# Reading a Binding Interface, One Mutation at a Time

The target is an M35 family metallo-endopeptidase from Burkholderiaceae, an enzyme that uses a bound metal ion to cut proteins; the chain shown may be one domain of it. Structures and binding effects in this document are all computed, not measured.

Target sequence: MRLRDAAISLIQDRIRGLAAWDQDEQERVKTWFGRSDDTVRHTLMAGLPRLLQVMQELKPENVIRWDEQKQRNITCTVFPDNGITDASVCKPDSHRRIIAIYPHFCTLPDARLSTSCKLKVLIHECTHYIDTFDSNDEVYGFGTGPKYWALEHQDLAIGNADSLACYVSFFDDRVLW

The binder is a 77-residue minibinder built largely from β-strands.

Starting binder sequence: DEYLRLTLFPIGSASVTSITTPADSPSFSFSLDGEDFSFSLEDLEKAESDEFGDVRWFKFTSENGRKFLLVVLRVRR

A model of the two together, with the target as the first chain:
Amino acid sequence: MRLRDAAISLIQDRIRGLAAWDQDEQERVKTWFGRSDDTVRHTLMAGLPRLLQVMQELKPENVIRWDEQKQRNITCTVFPDNGITDASVCKPDSHRRIIAIYPHFCTLPDARLSTSCKLKVLIHECTHYIDTFDSNDEVYGFGTGPKYWALEHQDLAIGNADSLACYVSFFDDRVLW
Amino acid sequence: DEYLRLTLFPIGSASVTSITTPADSPSFSFSLDGEDFSFSLEDLEKAESDEFGDVRWFKFTSENGRKFLLVVLRVRR
């Protein structure tokens, strides 16, 4: 639950930034979504409070192993471990708040600025829920991948789970606990 | 049934608190850092706000000049 509390704090910081809408927050939004217009701002203002509520309700029993999904009657097709998938959620089952983890997730550091980490994955998966951002997986990565992609795909970036996760979780190493 | 998830952010502070209340409650109370804050539905109707679907954002200033952001999410069960 320590990662959940960190995610809550990061989301709360972004909510403060969206309300103030000063130069720093506008630049952050432009970095991850390619633009800082009112459309993107308003999408975040709607979705972040919903994401915050999901994080606040999240409990350890919501996190299951990928191979437990069939026993839990998950609606989506369960894909076998491929060595690189970290986690998955099933959008039709969003109300259940289930996050399925794969073995590679367990190898990730808890938090990192410029590489994959458990914190980013947690935020990424929760943006998929239908009642948060209903996000897709258009492009993966931390930093360079989503940033450069967003410059040329501004209409898709706000719906991209890793773009949202980077926006929320981009942090100084000093926020590590 | 419907309920409200309310989050209060004092501006210029890292402090934050959240409460959950029935959607038809006539007033809302928060406790933060040993202080109590209370608002009525009338207070919210007078406040400057923005609405984004089931989410409303209120900005207000108390009588002593303190500024607050209140984010209200309407949740259906």

In the predicted complex, the binder sits on target helices that offer a greasy strip (I15, L18, A19, M45, A46, P49) edged by polar and charged residues (Q12, D13, R16, R50, Q53, Q56). Binder W57 lies at the center, against I15, L18, A19, M45 and P49, and its side chain also hydrogen-bonds to the backbone of M45. F9 covers Q12, I15 and R16, while F52 covers H42, M45 and A46. Around them, R5 and S18 hydrogen-bond to Q56, D54 forms a salt bridge with R50, and L73 rests against R50 and Q53.

Each variant below is compared with the parent sequence, meaning the best design so far.

## A14K and D54N

Problem: A14 and D54 both sit in binder loops. A14K adds a positive charge, and D54N removes a negative one. Is binding to the target preserved in the A14K, D54N variant?

Solution: Preserved and improved, by prediction, so both mutations enter the parent sequence. A14 offers only a backbone hydrogen bond to target R16; K14 keeps it and adds a salt bridge with D13. At 54, the salt bridge with R50 becomes a hydrogen bond. Y3 also gains a hydrogen bond to Q53. The new charge pair at D13 probably helps, though the two mutations are not separated.

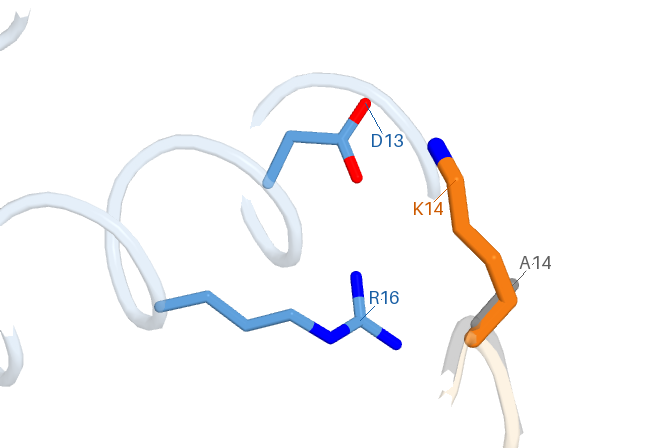
Close-up of A14K with target residues D13 and R16; the old side chain is gray, the new one orange and the target's residues blue. Here and below, any dashes link polar atoms that lie close in one sampled model; a bond that most other predictions lack is treated as absent in the text.

## V16L and L69R

Problem: V16 is on strand 2 and L69 on strand 7. V16L enlarges a greasy side chain, while L69R swaps one for a long, charged one. What is the binding outcome of V16L with L69R?

Solution: A large predicted reduction; the parent sequence stays. In the parent, V16 lies against target Q12 and L69 against A19. The model finds no reliable placement for the variant, so its new contacts cannot be read. A charge facing small, apolar A19 is a likely problem, but V16L may contribute.

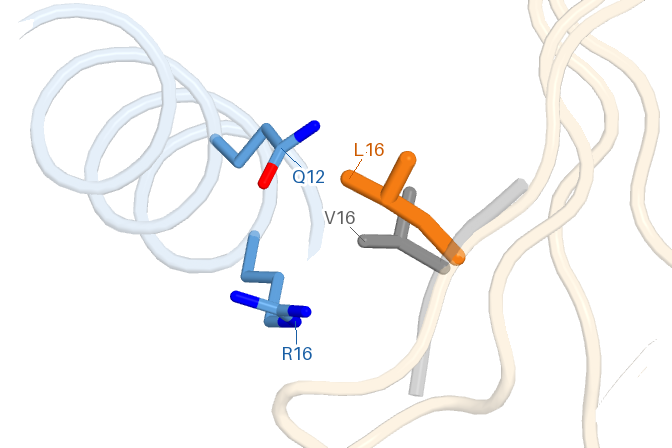
Close-up of V16L, laid onto the earlier design's pose, with target residues Q12 and R16.

## F58Y and K59Y

Problem: These neighbors are on strand 6. F58Y adds a hydroxyl to an aromatic ring, and K59Y trades a positive charge for a ring. Would F58Y with K59Y be considered an affinity-maturing change?

Solution: Yes, it is predicted to mature affinity, and both mutations are carried forward. Residue 58 has no steady target contact before or after. K59 gives up a hydrogen bond to the backbone of A19, and Y59 only grazes M45. Nearby, F52 gains a backbone hydrogen bond to R50, and V55 now reaches R50 too. Those gains may outweigh the loss, but the contacts at 58 and 59 do not themselves explain the result.

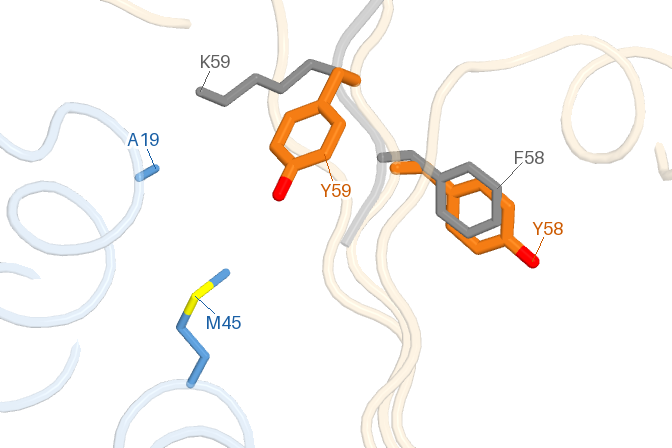
Close-up of K59Y and F58Y with target residues A19 and M45.

## L69Q and L73Q

Problem: Both leucines are on strand 7, and both become polar glutamines. Does the L69Q, L73Q variant weaken or strengthen the association of the binder with the target?

Solution: It weakens it greatly, by prediction, and the parent sequence is unchanged. L69 makes only light contact with I15 and A19, but L73 lies firmly against R50 and Q53. With both replaced, no dependable bound arrangement emerges. Losing two greasy side chains at once is the likely cause; which matters more is unresolved.

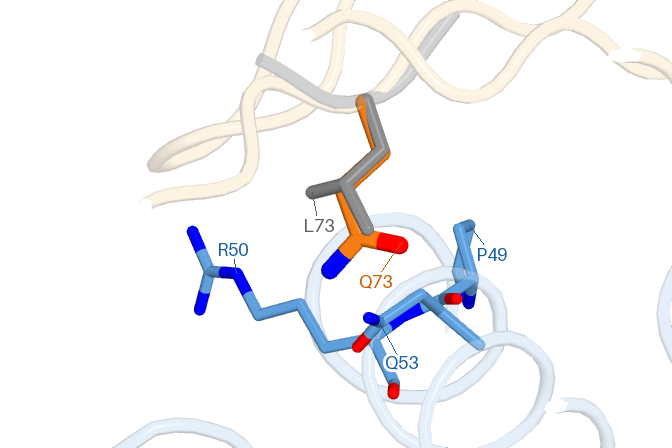
Close-up of L73Q, laid onto the earlier design's pose, with target residues P49, R50 and Q53.

## V16Q and F52N

Problem: V16 is on strand 2 and F52 on strand 5. Both greasy side chains become polar amides. Is binding preserved in the V16Q, F52N variant?

Solution: No, it is predicted to be reduced, so neither mutation is kept. Q16 still touches Q12 and adds hydrogen bonds to Q12 and R16. N52 adds a side-chain hydrogen bond to R50 but loses F52's contact with M45. Elsewhere, R5 loses its contacts with Q53 and Q56, and Y3 its hydrogen bond to Q53. The smaller, polar N52 probably covers greasy M45 poorly, and the extra hydrogen bonds do not make up for the change.

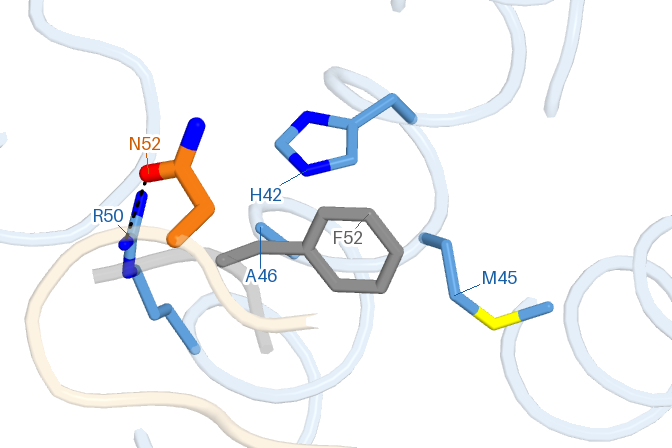
Close-up of F52N with target residues H42, M45, A46 and R50.

## Y3M and L73I

Problem: Y3 is on strand 1 and L73 on strand 7. Y3M removes a hydroxyl and a ring, while L73I only reshapes a greasy side chain. What is the binding outcome of Y3M with L73I?

Solution: A predicted reduction; the parent sequence stands. Y3 hydrogen-bonds to target Q53 and E57, whereas M3 has no steady contact. L73 touches R50 and Q53, but I73 shifts to P49. R5 and S18 also lose contacts. Methionine cannot replace tyrosine's hydroxyl, a plausible part of the loss, though L73I is not cleared.

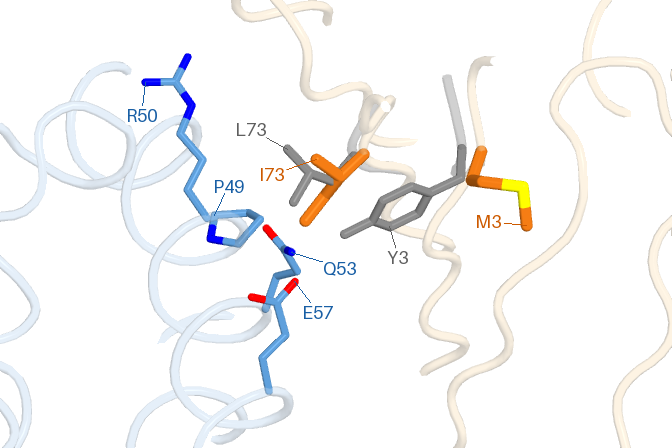
Close-up of L73I and Y3M with target residues P49, R50, Q53 and E57.

## I11L and F52Y

Problem: I11 is in a loop and F52 on strand 5. I11L is a greasy swap of equal size, and F52Y adds a hydroxyl to the ring. Would I11L with F52Y be considered affinity-maturing?

Solution: No, predicted affinity stays about flat, and the parent sequence is retained. Residue 11 has no steady contact either way. Y52 still covers H42, M45 and A46, and it gains a hydrogen bond to H42 while losing the backbone one to R50. V55 also lets go of R50. Keeping the aromatic ring probably preserves the main contact.

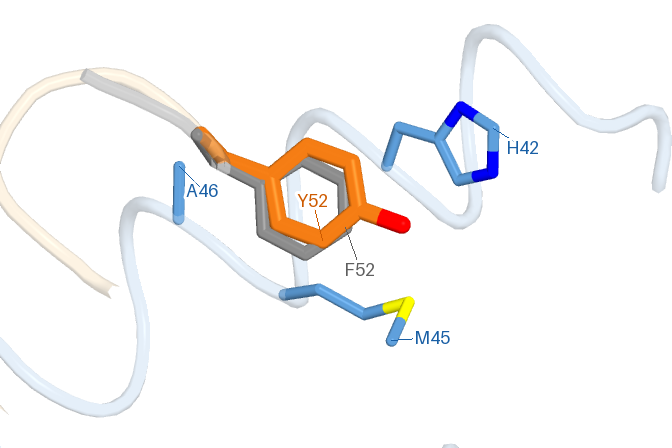
Close-up of F52Y with target residues H42, M45 and A46.

## V16F and N54A

Problem: V16F puts a large ring on strand 2, and N54A trims a loop side chain to a methyl group. Does this variant weaken or strengthen the association with the target?

Solution: It is predicted to weaken it, so the parent sequence is unchanged. F16 reaches I8 as well as Q12, but A54 loses the hydrogen bond to R50. Y3, F52 and V55 each lose a contact too, while P10 and L69 each gain one. Alanine has no polar group to offer R50, which may account for part of the loss.

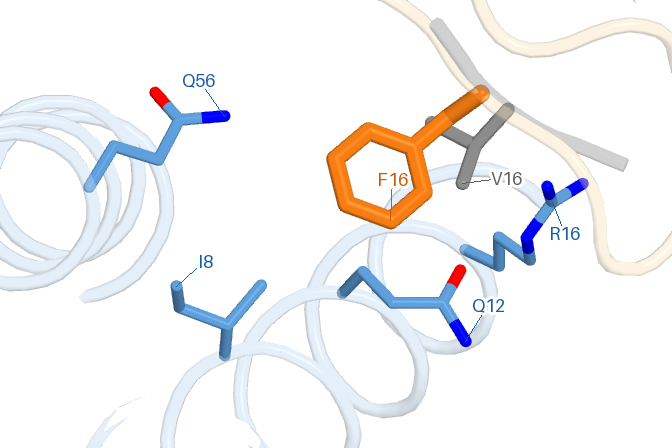
Close-up of V16F with target residues I8, Q12, R16 and Q56.

## K14H and Y59F

Problem: K14 is in a loop and Y59 on strand 6. K14H shortens a basic side chain, and Y59F removes a hydroxyl. Is binding preserved in the K14H, Y59F variant?

Solution: No, the model expects it to be reduced, and the parent sequence stays. H14 keeps the backbone hydrogen bond to R16 but loses the salt bridge with D13. F59 gains contact with A19. Y3 and F52 each drop a hydrogen bond. The missing charge pair at D13 is the likeliest local cost.

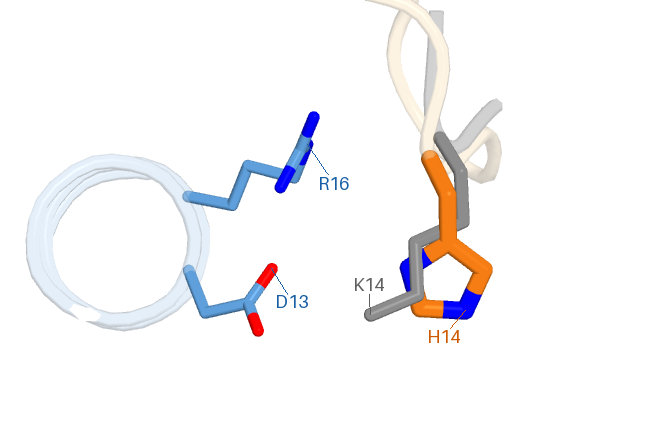
Close-up of K14H with target residues D13 and R16.

## K14S and Y59I

Problem: The same positions change again, now to a small, neutral serine and a greasy isoleucine. What is the binding outcome of K14S with Y59I?

Solution: A reduction, by prediction; neither mutation is kept. S14 only skims R16, losing both the salt bridge with D13 and the backbone hydrogen bond. I59 has no steady contact. L69 gains contact with A19, while F52 and V55 lose theirs with R50. Serine carries no charge to pair with D13, which again fits the result.

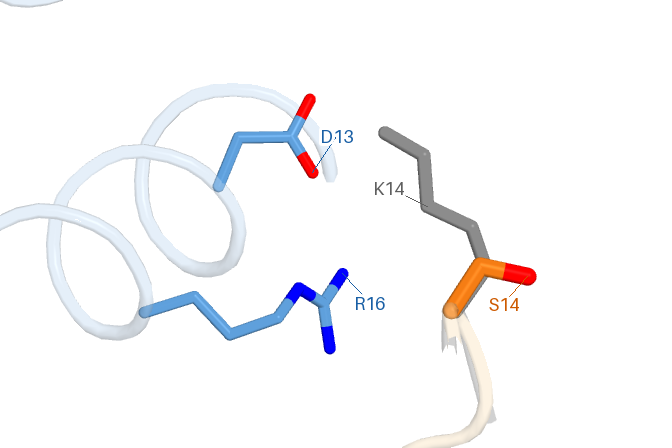
Close-up of K14S with target residues D13 and R16.

## Y3R and L69Y

Problem: Y3R places a positive charge on strand 1, and L69Y a larger aromatic on strand 7. Would Y3R with L69Y be considered affinity-maturing?

Solution: No, it is predicted to erode affinity, leaving the parent sequence in place. R3 loses the hydrogen bonds to Q53 and E57 and finds no steady replacement. Y69 rests more firmly on A19, yet W57 loses P49, and F52 and V55 lose R50. The empty-handed R3 probably contributes, but L69Y may also disturb its neighbors.

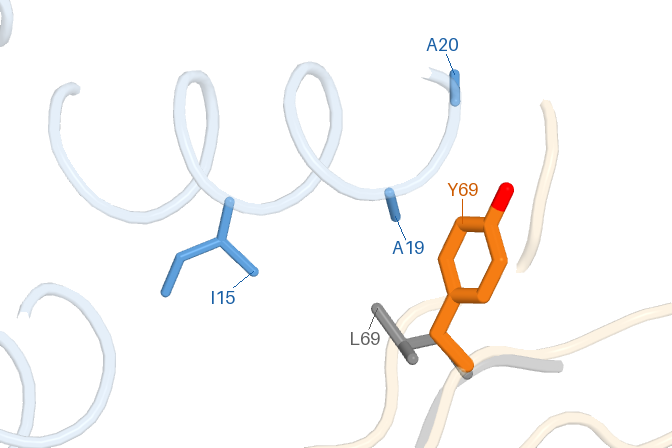
Close-up of L69Y with target residues I15, A19 and A20.

## R5Y and G53M

Problem: R5 is on strand 1, and G53 is in the loop after F52. R5Y exchanges a charge for a ring, while G53M adds a side chain. Does this variant weaken or strengthen the association?

Solution: It weakens it, by prediction, and the parent sequence remains. Y5 still lies against Q53 but loses the hydrogen bond to Q56. M53, like G53, makes only slight contact with R50. F52 and V55 lose their R50 contacts. The lost polar contact at Q56 may matter, though G53M could be what disturbs the region around R50.

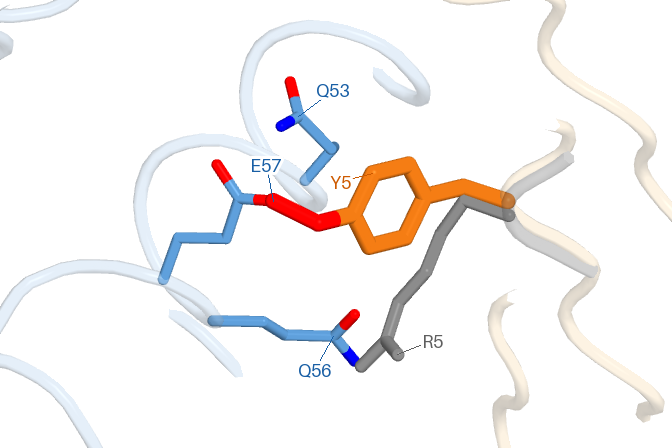
Close-up of R5Y with target residues Q53, Q56 and E57.

## V16H and Y59W

Problem: V16H puts a polar ring on strand 2, and Y59W a larger aromatic on strand 6. Is binding preserved in the V16H, Y59W variant?

Solution: No, it is predicted to be greatly reduced; the parent sequence holds. H16 keeps its contact with Q12 and adds a hydrogen bond, and W59 reaches both A19 and M45. L69 gains A19, while F52 and V55 lose R50. These contacts do not explain so large a drop.

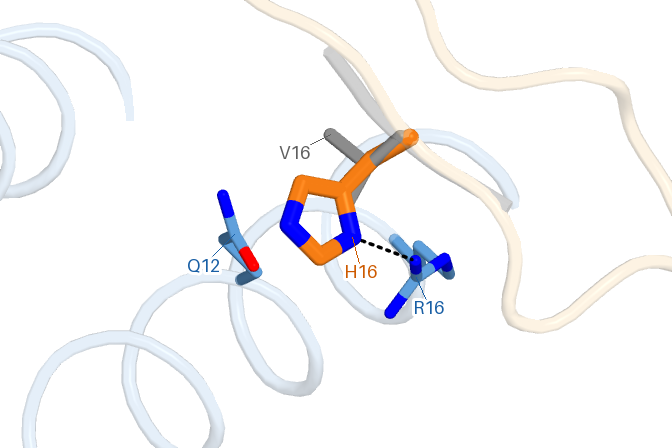
Close-up of V16H with target residues Q12 and R16.

## F52M and L73F

Problem: On strand 5, F52M replaces a ring with a flexible greasy chain; on strand 7, L73F does roughly the reverse. What is the binding outcome?

Solution: A large predicted reduction, so the parent sequence is unchanged. M52 touches H42, T43 and A46 but not M45, and it loses the backbone hydrogen bond to R50. F73 exchanges R50 for P49. W57, Y59 and L69 gain contacts, while Y3, R5 and S18 lose theirs. Losing the aromatic ring at 52 may be part of the cost, alongside the bulkier residue 73.

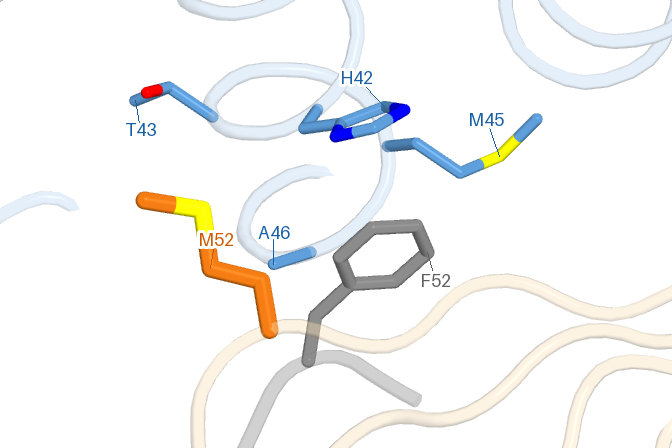
Close-up of F52M with target residues H42, T43, M45 and A46.

## V55Y and L73Y

Problem: V55 on strand 6 and L73 on strand 7 both become larger, hydroxyl-bearing aromatics. Would V55Y with L73Y be considered affinity-maturing?

Solution: No, it is predicted to erode affinity severely, and the parent sequence stays. V55 fits against A46, P49 and R50, and L73 against R50 and Q53. The variant yields no trustworthy bound arrangement. Two large rings are probably too bulky here, but their effects cannot be separated.

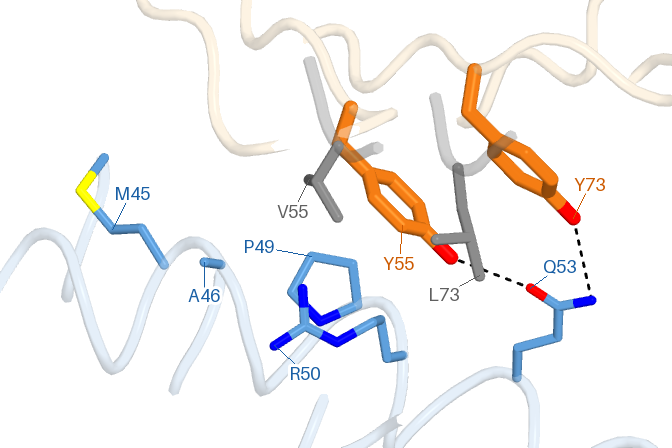
Close-up of V55Y and L73Y, laid over target residues M45, A46, P49, R50 and Q53.

## P10Y and I11L

Problem: P10 ends strand 1, and I11 begins the loop that follows. P10Y introduces an aromatic, and I11L is a greasy swap. Does this variant weaken or strengthen the association?

Solution: It is predicted to strengthen it, and both mutations join the parent sequence. Neither original residue has a steady target contact; Y10 and L11 each brush R16. Contacts this light do not fully explain the gain. I11L is also present in the flat F52Y variant, which hints at P10Y without proving its role.

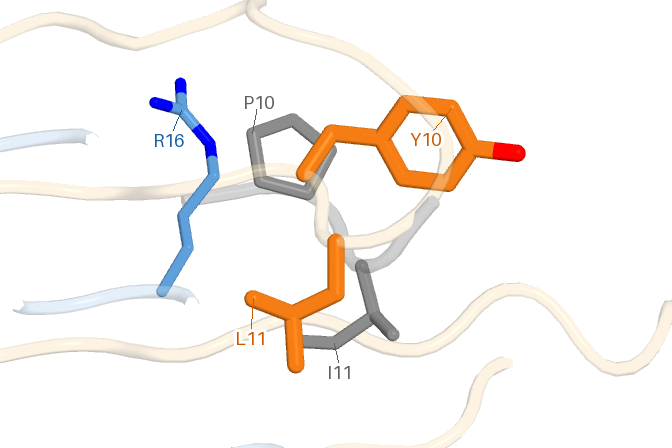
Close-up of P10Y and I11L with target residue R16.

## T7N and V16A

Problem: T7 is on strand 1 and V16 on strand 2. T7N introduces an amide, and V16A trims a greasy side chain. Is binding preserved in the T7N, V16A variant?

Solution: Yes, essentially preserved, by prediction, but with no gain to carry forward. T7 only grazes L52, while N7 hydrogen-bonds to Q56. A16 makes weaker contact with Q12 than V16 does. R5 gains contact with Q56, and S18 loses its hydrogen bond there. The gains and losses may roughly cancel.

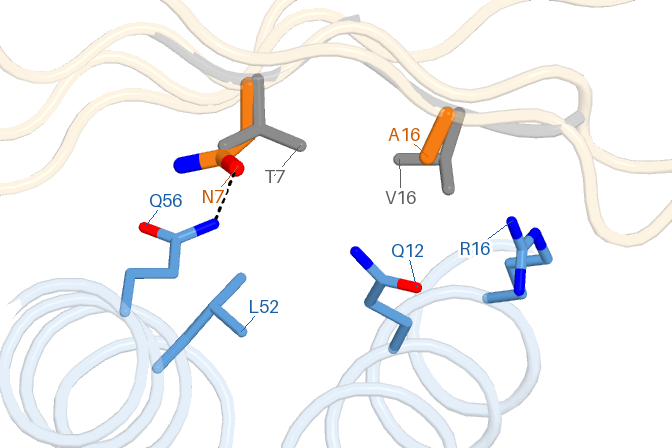
Close-up of V16A and T7N with target residues Q12, R16, L52 and Q56.

## T7N and N64K

Problem: T7N returns, now with N64K, which adds a positive charge to a distant loop. What is the binding outcome of T7N with N64K?

Solution: No meaningful predicted shift; the parent sequence stays. N7 again hydrogen-bonds to Q56, while residue 64 has no steady contact before or after. Q56 already has polar partners in R5 and S18, so another may add little.

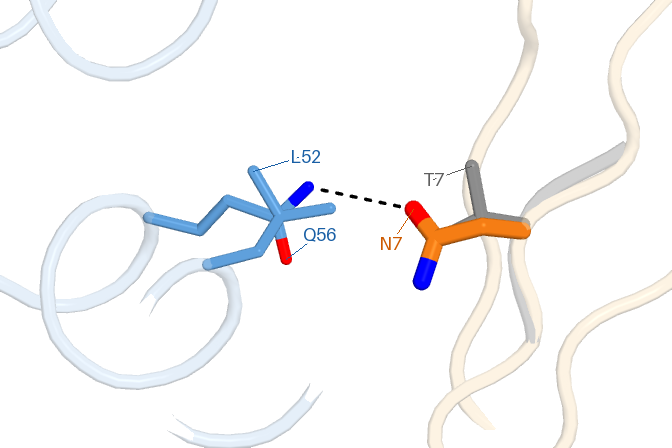
Close-up of T7N with target residues L52 and Q56.

## The final design

The best design is the parent sequence as it now stands, with A14K, D54N, F58Y, K59Y, P10Y and I11L. Its predicted binding is far stronger than that of the starting design.

Final binder sequence: DEYLRLTLFYLGSKSVTSITTPADSPSFSFSLDGEDFSFSLEDLEKAESDEFGNVRWYYFTSENGRKFLLVVLRVRR

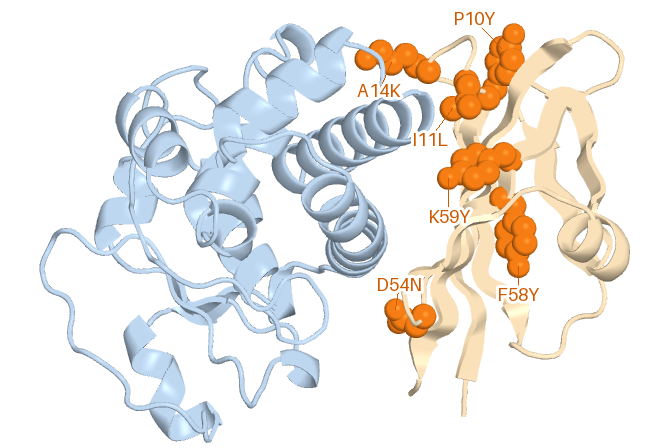
The whole final complex, with the target pale blue, the binder pale orange and the side chains that differ from the start shown as orange spheres.

## What this target wants from a binder

The predictions favor a greasy center with polar contacts around it. W57 is the broadest contact and is never mutated here, so its importance is inferred from its position. At 52, an aromatic ring suits H42, M45 and A46: tyrosine holds steady, while variants with asparagine or methionine lose ground. L73 and V55 appear to need compact, greasy side chains, since every variant that changes them fares worse. L69 tolerates none of the replacements tried, though its own contact is light.

At the edges, a lysine at 14 suits D13, and Y3, R5 and N54 favor side chains that can hydrogen-bond to Q53, Q56 and R50. Valine at 16 is a sound default: larger or polar replacements all appear in weaker variants, while alanine appears in a neutral one. Tyrosine at 59 and at 10 is favored for reasons the contacts leave unclear.

What to avoid is polarity or excess bulk on the greasy strip, and judging a mutation by its new contacts alone, because several variants gain contacts and still lose predicted affinity. Nearly every lesson rests on paired mutations, so each position's share remains uncertain.